# Minibinder edits against a bacterial enoyl-CoA hydratase/isomerase family protein

Target, a bacterial enoyl-CoA hydratase/isomerase family protein: MEESWGSRQLVHGPACGGGFAFALASDIRIAGDSARMNAAFIRIGLSSCDMGVSYFLPRLVGASIASELMLTGRFIQAQRALAVGLVAEVVPDDQLEAAAQPWVDDLLNASPMGLRMTKEGLNMAIDAGSLEAAMAIENRNQLMTAGSKNFAEGMRAFLEKRKPEYTPE

Starting binder: GSSSARIFLMNGKSKAERQAMIDDFVAQYEASDDDEKPIVKVKAHAKKGRYILMITRPKSEDPSSAEEVRAALEEAFEELDAADQ

Predicted complex (target, then binder):
């Protein structure tokens, strides 16, 4: 199961609070200087365990920090969010798009199959019952990518010191 | 309402999964506190089988309506579909 499967099964209510859960489902996050986030539901008498927060947050910041934020509803500010691994960068509020662009460019320059297999493999490994189970998936997926046209192109481009020309596969 | 940029790898997402993402985002946006609603900008980036969605939420005095957010997401997905042609 991939991330989108879990998202599709979540029940969306009118009291969802703030978009914190949706932010946690993104692949790469950048915060502006003024950013602050909280698990708002606990502050209005609901559980903070909603919209996948109890799944994503401890996997991003560890159980101790997740417990602190989810039980208290306290805001986490941008610099602490960076320090605990919740976001990849903190930039001035007016530089968000410019800061995001190099991350997007890196993704645009990767093999399509490589990206799919990496995201799927990572998501499965997070929930794997053992290293052996995770590596079984890794090994099978890597055989597929190693046999791909895009791997052959990637190797040629590397040896020729040029940018690869990947196909959509 | 937090100032942020979020990057989503859309590779492998079906049209149904993309629509669910739009519905989920808009629902959460509608449910958020009014004084925490920023401008929402959505950009599609595509390159031969690589499909990236960038959602930025800069601070602003004039927040986006839920209708504007939905339209921006729909437009970005149309751009991704066109690039897939």
């Amino acid at each position: 199961m991939e991330e989108s499967w879990g998202s599709r099964q979540l029940v969306h209510g009118p009291a969802c609070g703030g978009g914190f859960a949706f932010a946690l489902a993104s692949d790469i996050r950048i915060a502006g200087d003024s950013a602050r986030m909280n698990a708002a539901f606990i502050r209005i008498g609901l559980s903070s365990c909603d919209m996948g927060v109890s799944y994503f947050l401890p996997r991003l910041v560890g159980a101790s920090i997740a417990s602190e934020l989810m039980l208290t509803g306290r805001f986490i500010q941008a610099q602490r969010a960076l320090a605990v691994g919740l976001v990849a960068e903190v930039v001035p509020d007016d530089q968000l798009e410019a800061a995001a662009q190099p991350w997007v460019d890196d993704l645009l320059n990767a093999s399509p199959m490589g990206l799919r297999m990496t995201k799927e493999g990572l998501n499965m490994a997070i929930d794997a019952g053992s290293l052996e189970a995770a590596m079984a998936i890794e090994n099978r997926n890597q055989l597929m990518t190693a046999g791909s046209k895009n791997f052959a192109e990637g190797m040629r481009a590397f040896l020729e010191k040029r940018k690869p020309e990947y196909t959509p596969e | 309402g937090s100032s942020s940029a979020r990057i989503f790898l859309m590779n492998g997402k079906s049209k149904a999964e993309r629509q669910a993402m739009i519905d989920d985002f808009v629902a959460q946006y509608e449910a958020s506190d009014d004084d925490e609603k920023p401008i929402v900008k959505v950009k599609a980036h595509a390159k031969k089988g690589r499909y990236i969605l960038m959602i930025t939420r800069p601070k602003s005095e004039d927040p986006s309506s839920a209708e504007e957010v939905r339209a921006a997401l729909e437009e970005a997905f149309e751009e991704l579909d066109a690039a897939d042609q």

All structures, and all judgments of whether an edit strengthens, weakens or preserves binding, are computed rather than measured.

## Binder strand 3 and helix 1

Arg50→Gln/Arg57→Phe is predicted to make little difference to binding, and the parent sequence stands. The binder's Arg50 hydrogen-bonds to the target backbone at Leu108 and Ala110. Gln50 bonds at Leu107 and Ala110 instead and gives up contact with target Tyr166, which suggests that a neutral hydrogen-bond donor can serve here. Either residue at 57 only grazes target Leu96.

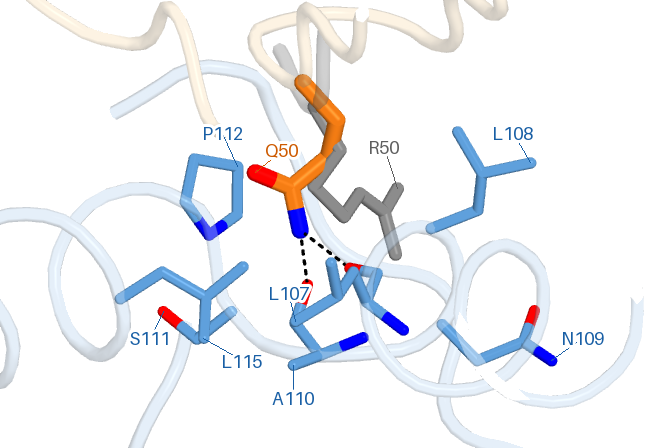
Arg50→Gln near target Leu107, Leu108, Ala110 and Pro112, with the old side chain gray, the new one orange and the target blue. Dashes in these pictures mark polar contacts in a single prediction; the description keeps to bonds found in a majority of the models.

Swapping in Met21→Phe/Lys41→Arg is predicted to give a stronger binder, and this candidate becomes the parent sequence. Met21 only brushes target Phe22, and neither new residue makes a lasting target contact. A salt bridge appears between binder Lys59 and target Asp93, but the edited residues' own contacts do not explain the gain.

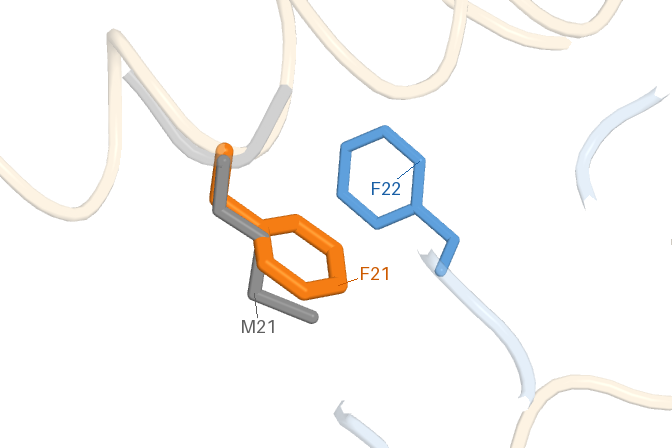
Met21→Phe beside target Phe22.

Predicted binding after Arg50→Glu/Lys59→Gln is much weaker. Glu50 loses arginine's hydrogen bonds to the target backbone, plausibly because a carboxylate cannot donate to carbonyl oxygens. Gln59 loses the salt bridge to target Asp93 and a hydrogen bond to Ser34. The binder also shifts position, and either edit could be responsible.

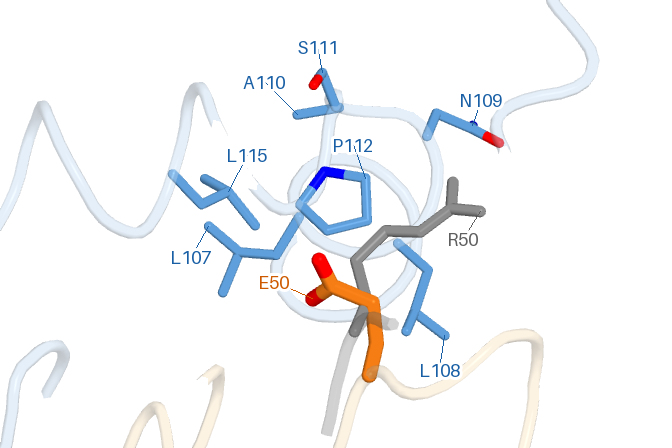
Arg50→Glu near target Leu108, Ala110, Pro112 and Leu115.

## Binder strand 1 and the surrounding contacts

Arg6→Leu/Lys48→Gly is predicted to improve binding, and both edits enter the parent sequence. Leu6, on strand 1, gives up a salt bridge to target Glu3, keeps contact with Ala23 and Ser26, and adds Arg29. Leucine may suit this spot because it fills space without placing a positive charge beside that arginine. In the loop, Gly48 largely lets go of target Pro168. Binder Gln28 gains a hydrogen bond to the backbone of target Gly19, while the Lys59 salt bridge disappears. Neither edit can be credited alone.

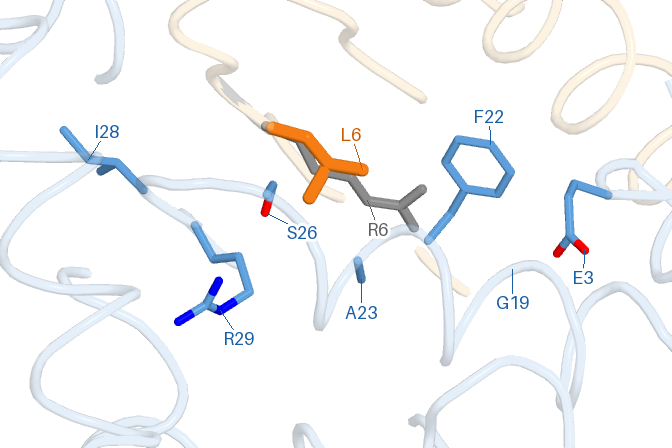
Arg6→Leu among target Glu3, Ala23, Ser26 and Arg29.

Swapping in Leu9→Val/Phe21→Met is expected to leave an about equally good binder, so the parent sequence is retained. Val9 preserves the main-chain hydrogen bonds to target Asp27 and Lys119 and the contact with Leu115, and also touches Leu107. In this background, both phenylalanine and methionine at 21 lie against target Phe22. Both positions appear to tolerate a hydrophobic exchange.

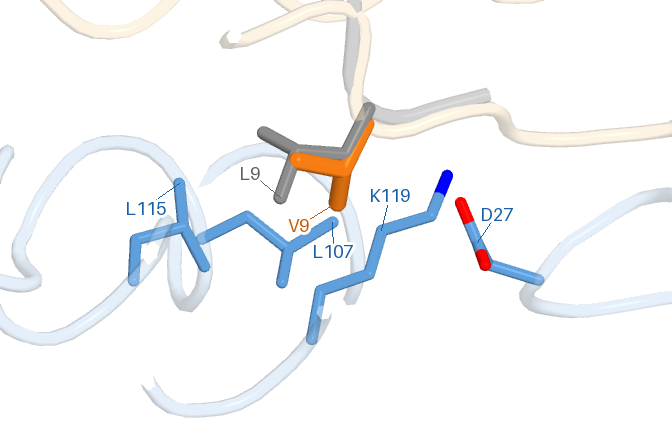
Leu9→Val near target Asp27, Leu107, Leu115 and Lys119.

Modelled binding after Phe8→Gln/Phe25→Tyr is far weaker. On strand 1, Phe8 rests against target Ser26, whereas Gln8 finds no stable partner. On helix 1, Tyr25 keeps contact with target Phe22 and adds Gly18, but the binder moves and its Gln28 loses the bond to target Gly19. Both edits add polarity, which this largely nonpolar patch may tolerate poorly.

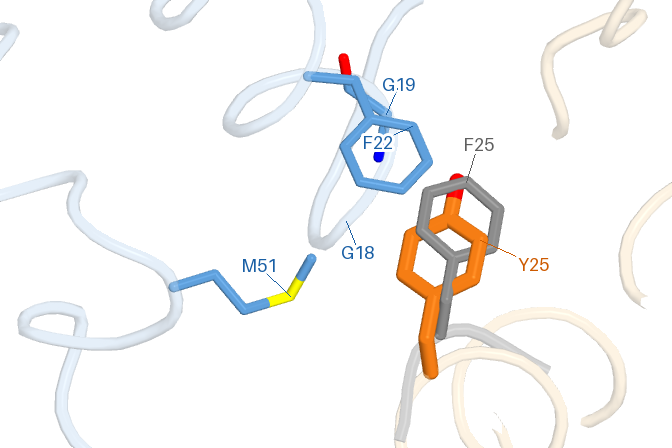
Phe25→Tyr near target Gly18, Gly19 and Phe22, with the parent binder superimposed on the new pose.

Ala5→Leu/Gly49→Asp is expected to impair binding. Leu5 keeps the main-chain pairing with target Ile30 and extends its contacts from Leu96 to Glu97 and Ala100, while Asp49 settles against target Pro112 and Pro168. However, binder Ile7 loses target Ala100 and Trp103, and binder Ser3 loses its hydrogen bond to target Asp93. The larger residue at 5 may unseat its neighbors.

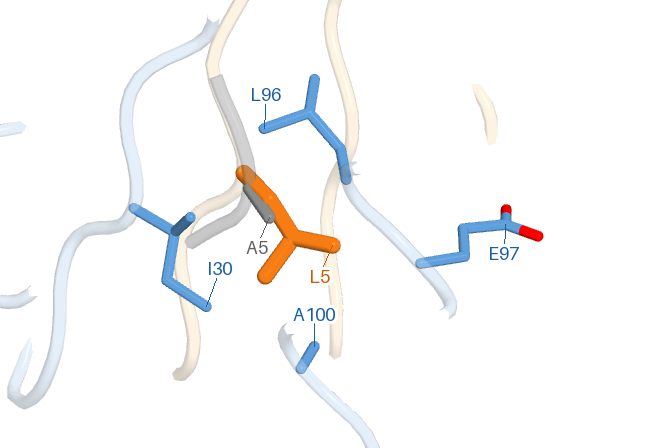
Ala5→Leu among target Ile30, Leu96, Glu97 and Ala100.

Swapping in Ala5→Asp/Arg57→Asp is predicted to give a weaker binder. Asp5 puts a charge against the target's nonpolar Ile30, Leu96 and Ala100, while position 57 stays peripheral. Binder Arg41 gains a salt bridge to target Glu97, but binder Leu6 and Ile7 both lose contacts, again suggesting a disturbed strand.

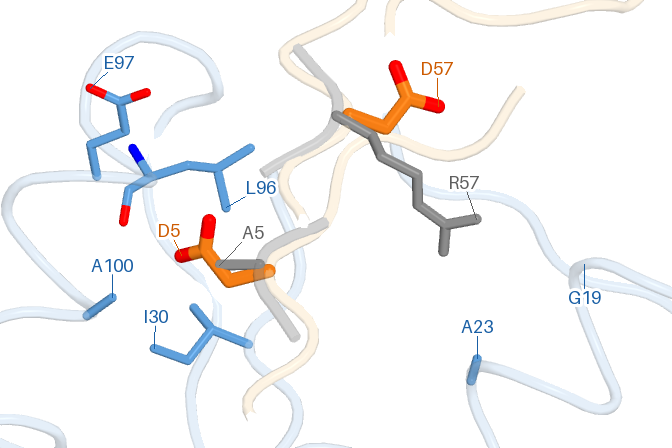
Ala5→Asp/Arg57→Asp with target Ala23, Ile30, Leu96, Glu97 and Ala100.

Computed binding after Ile7→Phe/Ile52→Phe is weaker. Phe7 keeps isoleucine's partners, target Ile28, Ala100, Trp103 and Val104, and adds Ile30 and Leu107. Phe52, on strand 3, still meets target Val104, Leu107 and Leu108. Yet binder Ala5 and His45 lose contacts, and the salt bridge from binder Lys43 to target Glu97 breaks. Together the rings may be too bulky for the sheet to lie close.

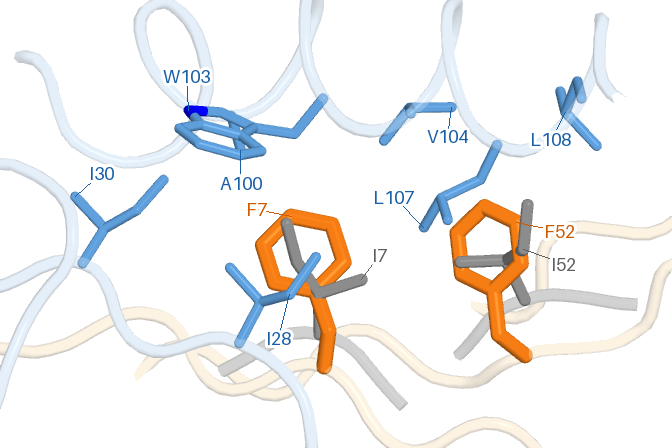
Ile7→Phe/Ile52→Phe against target Ile28, Trp103, Val104, Leu107 and Leu108.

Ser4→His/Asp23→Asn is predicted to weaken binding. Serine and histidine at 4 both merely skim target Ile30, Ala31, Gly32 and Leu96, and position 23 on helix 1 has no persistent target contact either way. Binder Ser2 even gains a hydrogen bond to the backbone of target Arg36, so the contacts leave the loss unexplained.

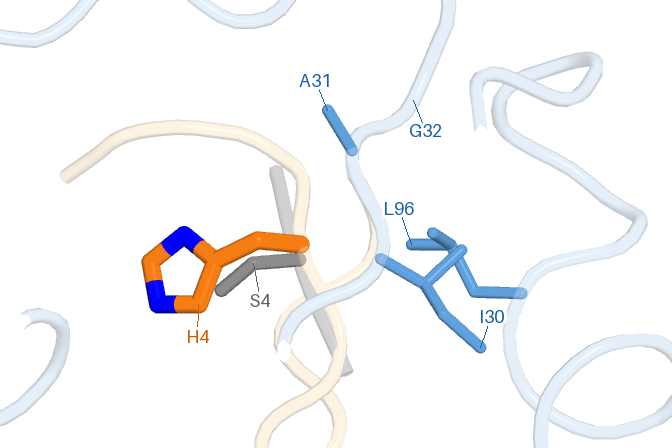
Ser4→His near target Ile30, Ala31, Gly32 and Leu96.

Swapping in Ala5→Trp/Asp24→Val is expected to leave a weaker binder. Trp5 adds a hydrogen bond to the backbone of target Leu96 and reaches Ala100, while Val24 touches target Phe22 as aspartate does. Binder Ser3 loses target Asp93, and binder Leu6 loses target Ser26 and Arg29. Leucine, aspartate and tryptophan at 5 each cost neighboring contacts, which points to limited room, although each comes with a second edit.

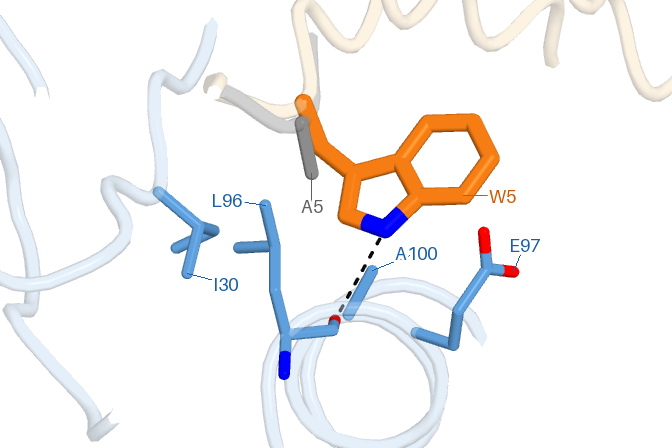
Ala5→Trp among target Ile30, Leu96, Glu97 and Ala100.

## Binder strand 3 and the target surface from Glu97 to Leu115

Predicted binding after Ser4→Ala/Ile52→Arg is much weaker. Position 4 remains marginal, but Arg52 forfeits all of isoleucine's contacts with target Val104, Leu107 and Leu108. Binder Ile7 also loses target Ala100 and Trp103. The likeliest cause is a charged side chain facing a hydrophobic patch that cannot compensate it.

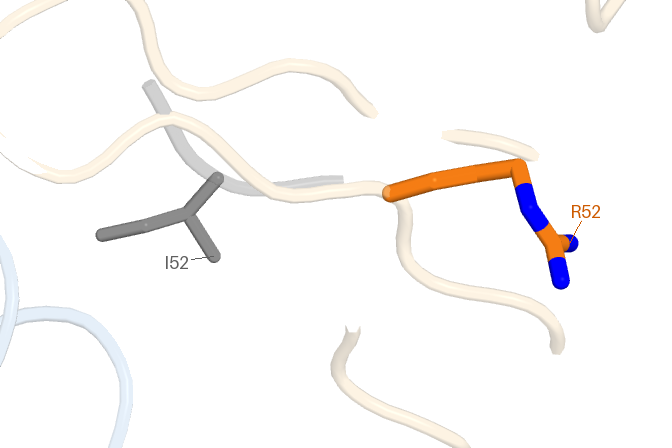
Ile52→Arg, with the parent binder superimposed on the new pose and no target residue within drawing range.

Arg50→Asn/Met54→Val is expected to leave binding about the same, and the parent sequence is kept. Asn50 maintains the hydrogen bonds to the target backbone at Leu108 and Ala110 and adds Leu107, consistent with an amide standing in for arginine. Met54 lies against target Glu97 and Ala100, whereas Val54 only brushes Ala100 and Val104, apparently at little cost.

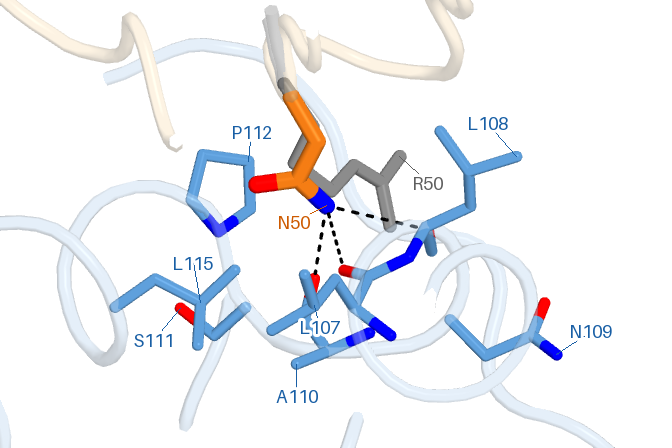
Arg50→Asn near target Leu107, Leu108, Ala110 and Pro112.

Swapping in Phe8→Met/Arg50→Glu is predicted to yield a weaker binder. Met8 preserves the contact with target Ser26. Glu50 still touches target Pro112 and Leu115 but again makes no hydrogen bonds to the backbone. Both candidates carrying Glu50 fare poorly, which supports the inference that this site disfavors an acid.

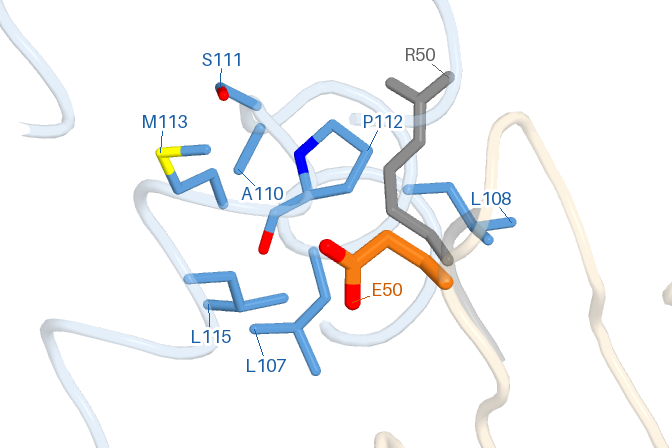
Arg50→Glu beside target Leu108, Ala110, Pro112 and Leu115.

Modelled binding after Ala46→Thr/Arg50→Tyr is weaker. Tyr50 retains the hydrogen bonds to target Leu108 and Ala110 and broadens the surrounding contact, so those bonds alone do not secure the outcome. On strand 2, Thr46 loses alanine's faint contact with target Leu108, and binder Lys47 loses its hydrogen bond to target Asn109. The ring's bulk or the threonine may disturb this edge.

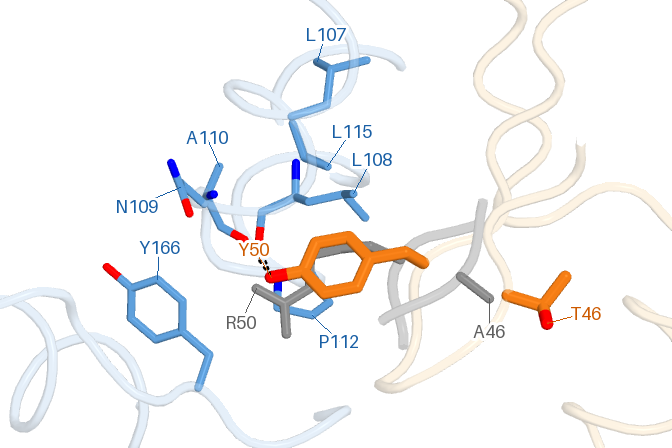
Ala46→Thr/Arg50→Tyr near target Leu107, Leu108, Asn109, Ala110 and Pro112.

Phe25→Val/Met54→Ile is predicted to impair binding. Val25 still touches target Phe22, and Ile54 trades target Glu97 for Val104. Binder Ile7 loses target Val104, and binder Gln28 loses its bond to target Gly19. Since valine at 54 is tolerated in another candidate, the smaller side chain at 25 is a plausible cause, but it is not isolated.

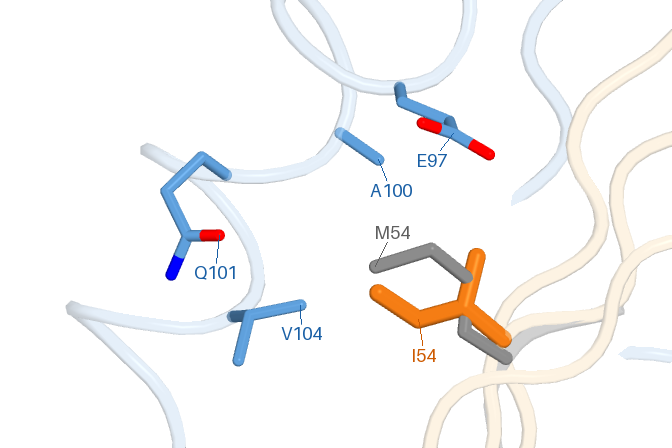
Met54→Ile among target Glu97, Ala100, Gln101 and Val104.

## The whole interface

The best design carries Arg6→Leu/Met21→Phe/Lys41→Arg/Lys48→Gly. It is predicted to bind better than the starting binder, with a confidently modelled interface.

Final sequence: GSSSALIFLMNGKSKAERQAFIDDFVAQYEASDDDEKPIVRVKAHAKGGRYILMITRPKSEDPSSAEEVRAALEEAFEELDAADQ

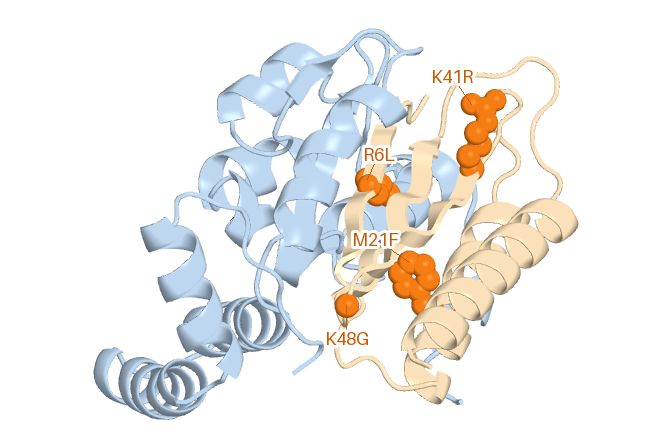
The final complex, with the target pale blue, the binder pale orange and side chains that differ from the start as orange spheres.

The predictions favor a binder whose strand 1 pairs with the target's main chain at Asp27, Ile28 and Ile30. They favor a small alanine at binder position 5 and isoleucines at 7 and 52, covering the target's hydrophobic surface from Ala100 to Leu108. Nonpolar side chains suit binder positions 6, 8 and 9, as does phenylalanine at 25 against target Phe22. Position 50 is best served by arginine, glutamine or asparagine, donating hydrogen bonds to the target backbone around Leu108 and Ala110. Binder Ser3, Gln28, Lys43 and Lys47 supply polar links to target Asp93, Gly19, Glu97 and Asn109, respectively.

With the caveat that every edit is tested in a pair, the predictions disfavor larger residues at binder position 5, paired aromatic rings at 7 and 52, arginine at 52, glutamate at 50 and added polarity at 8 and 25. Extra contacts at one position tend not to help when its neighbors lose theirs.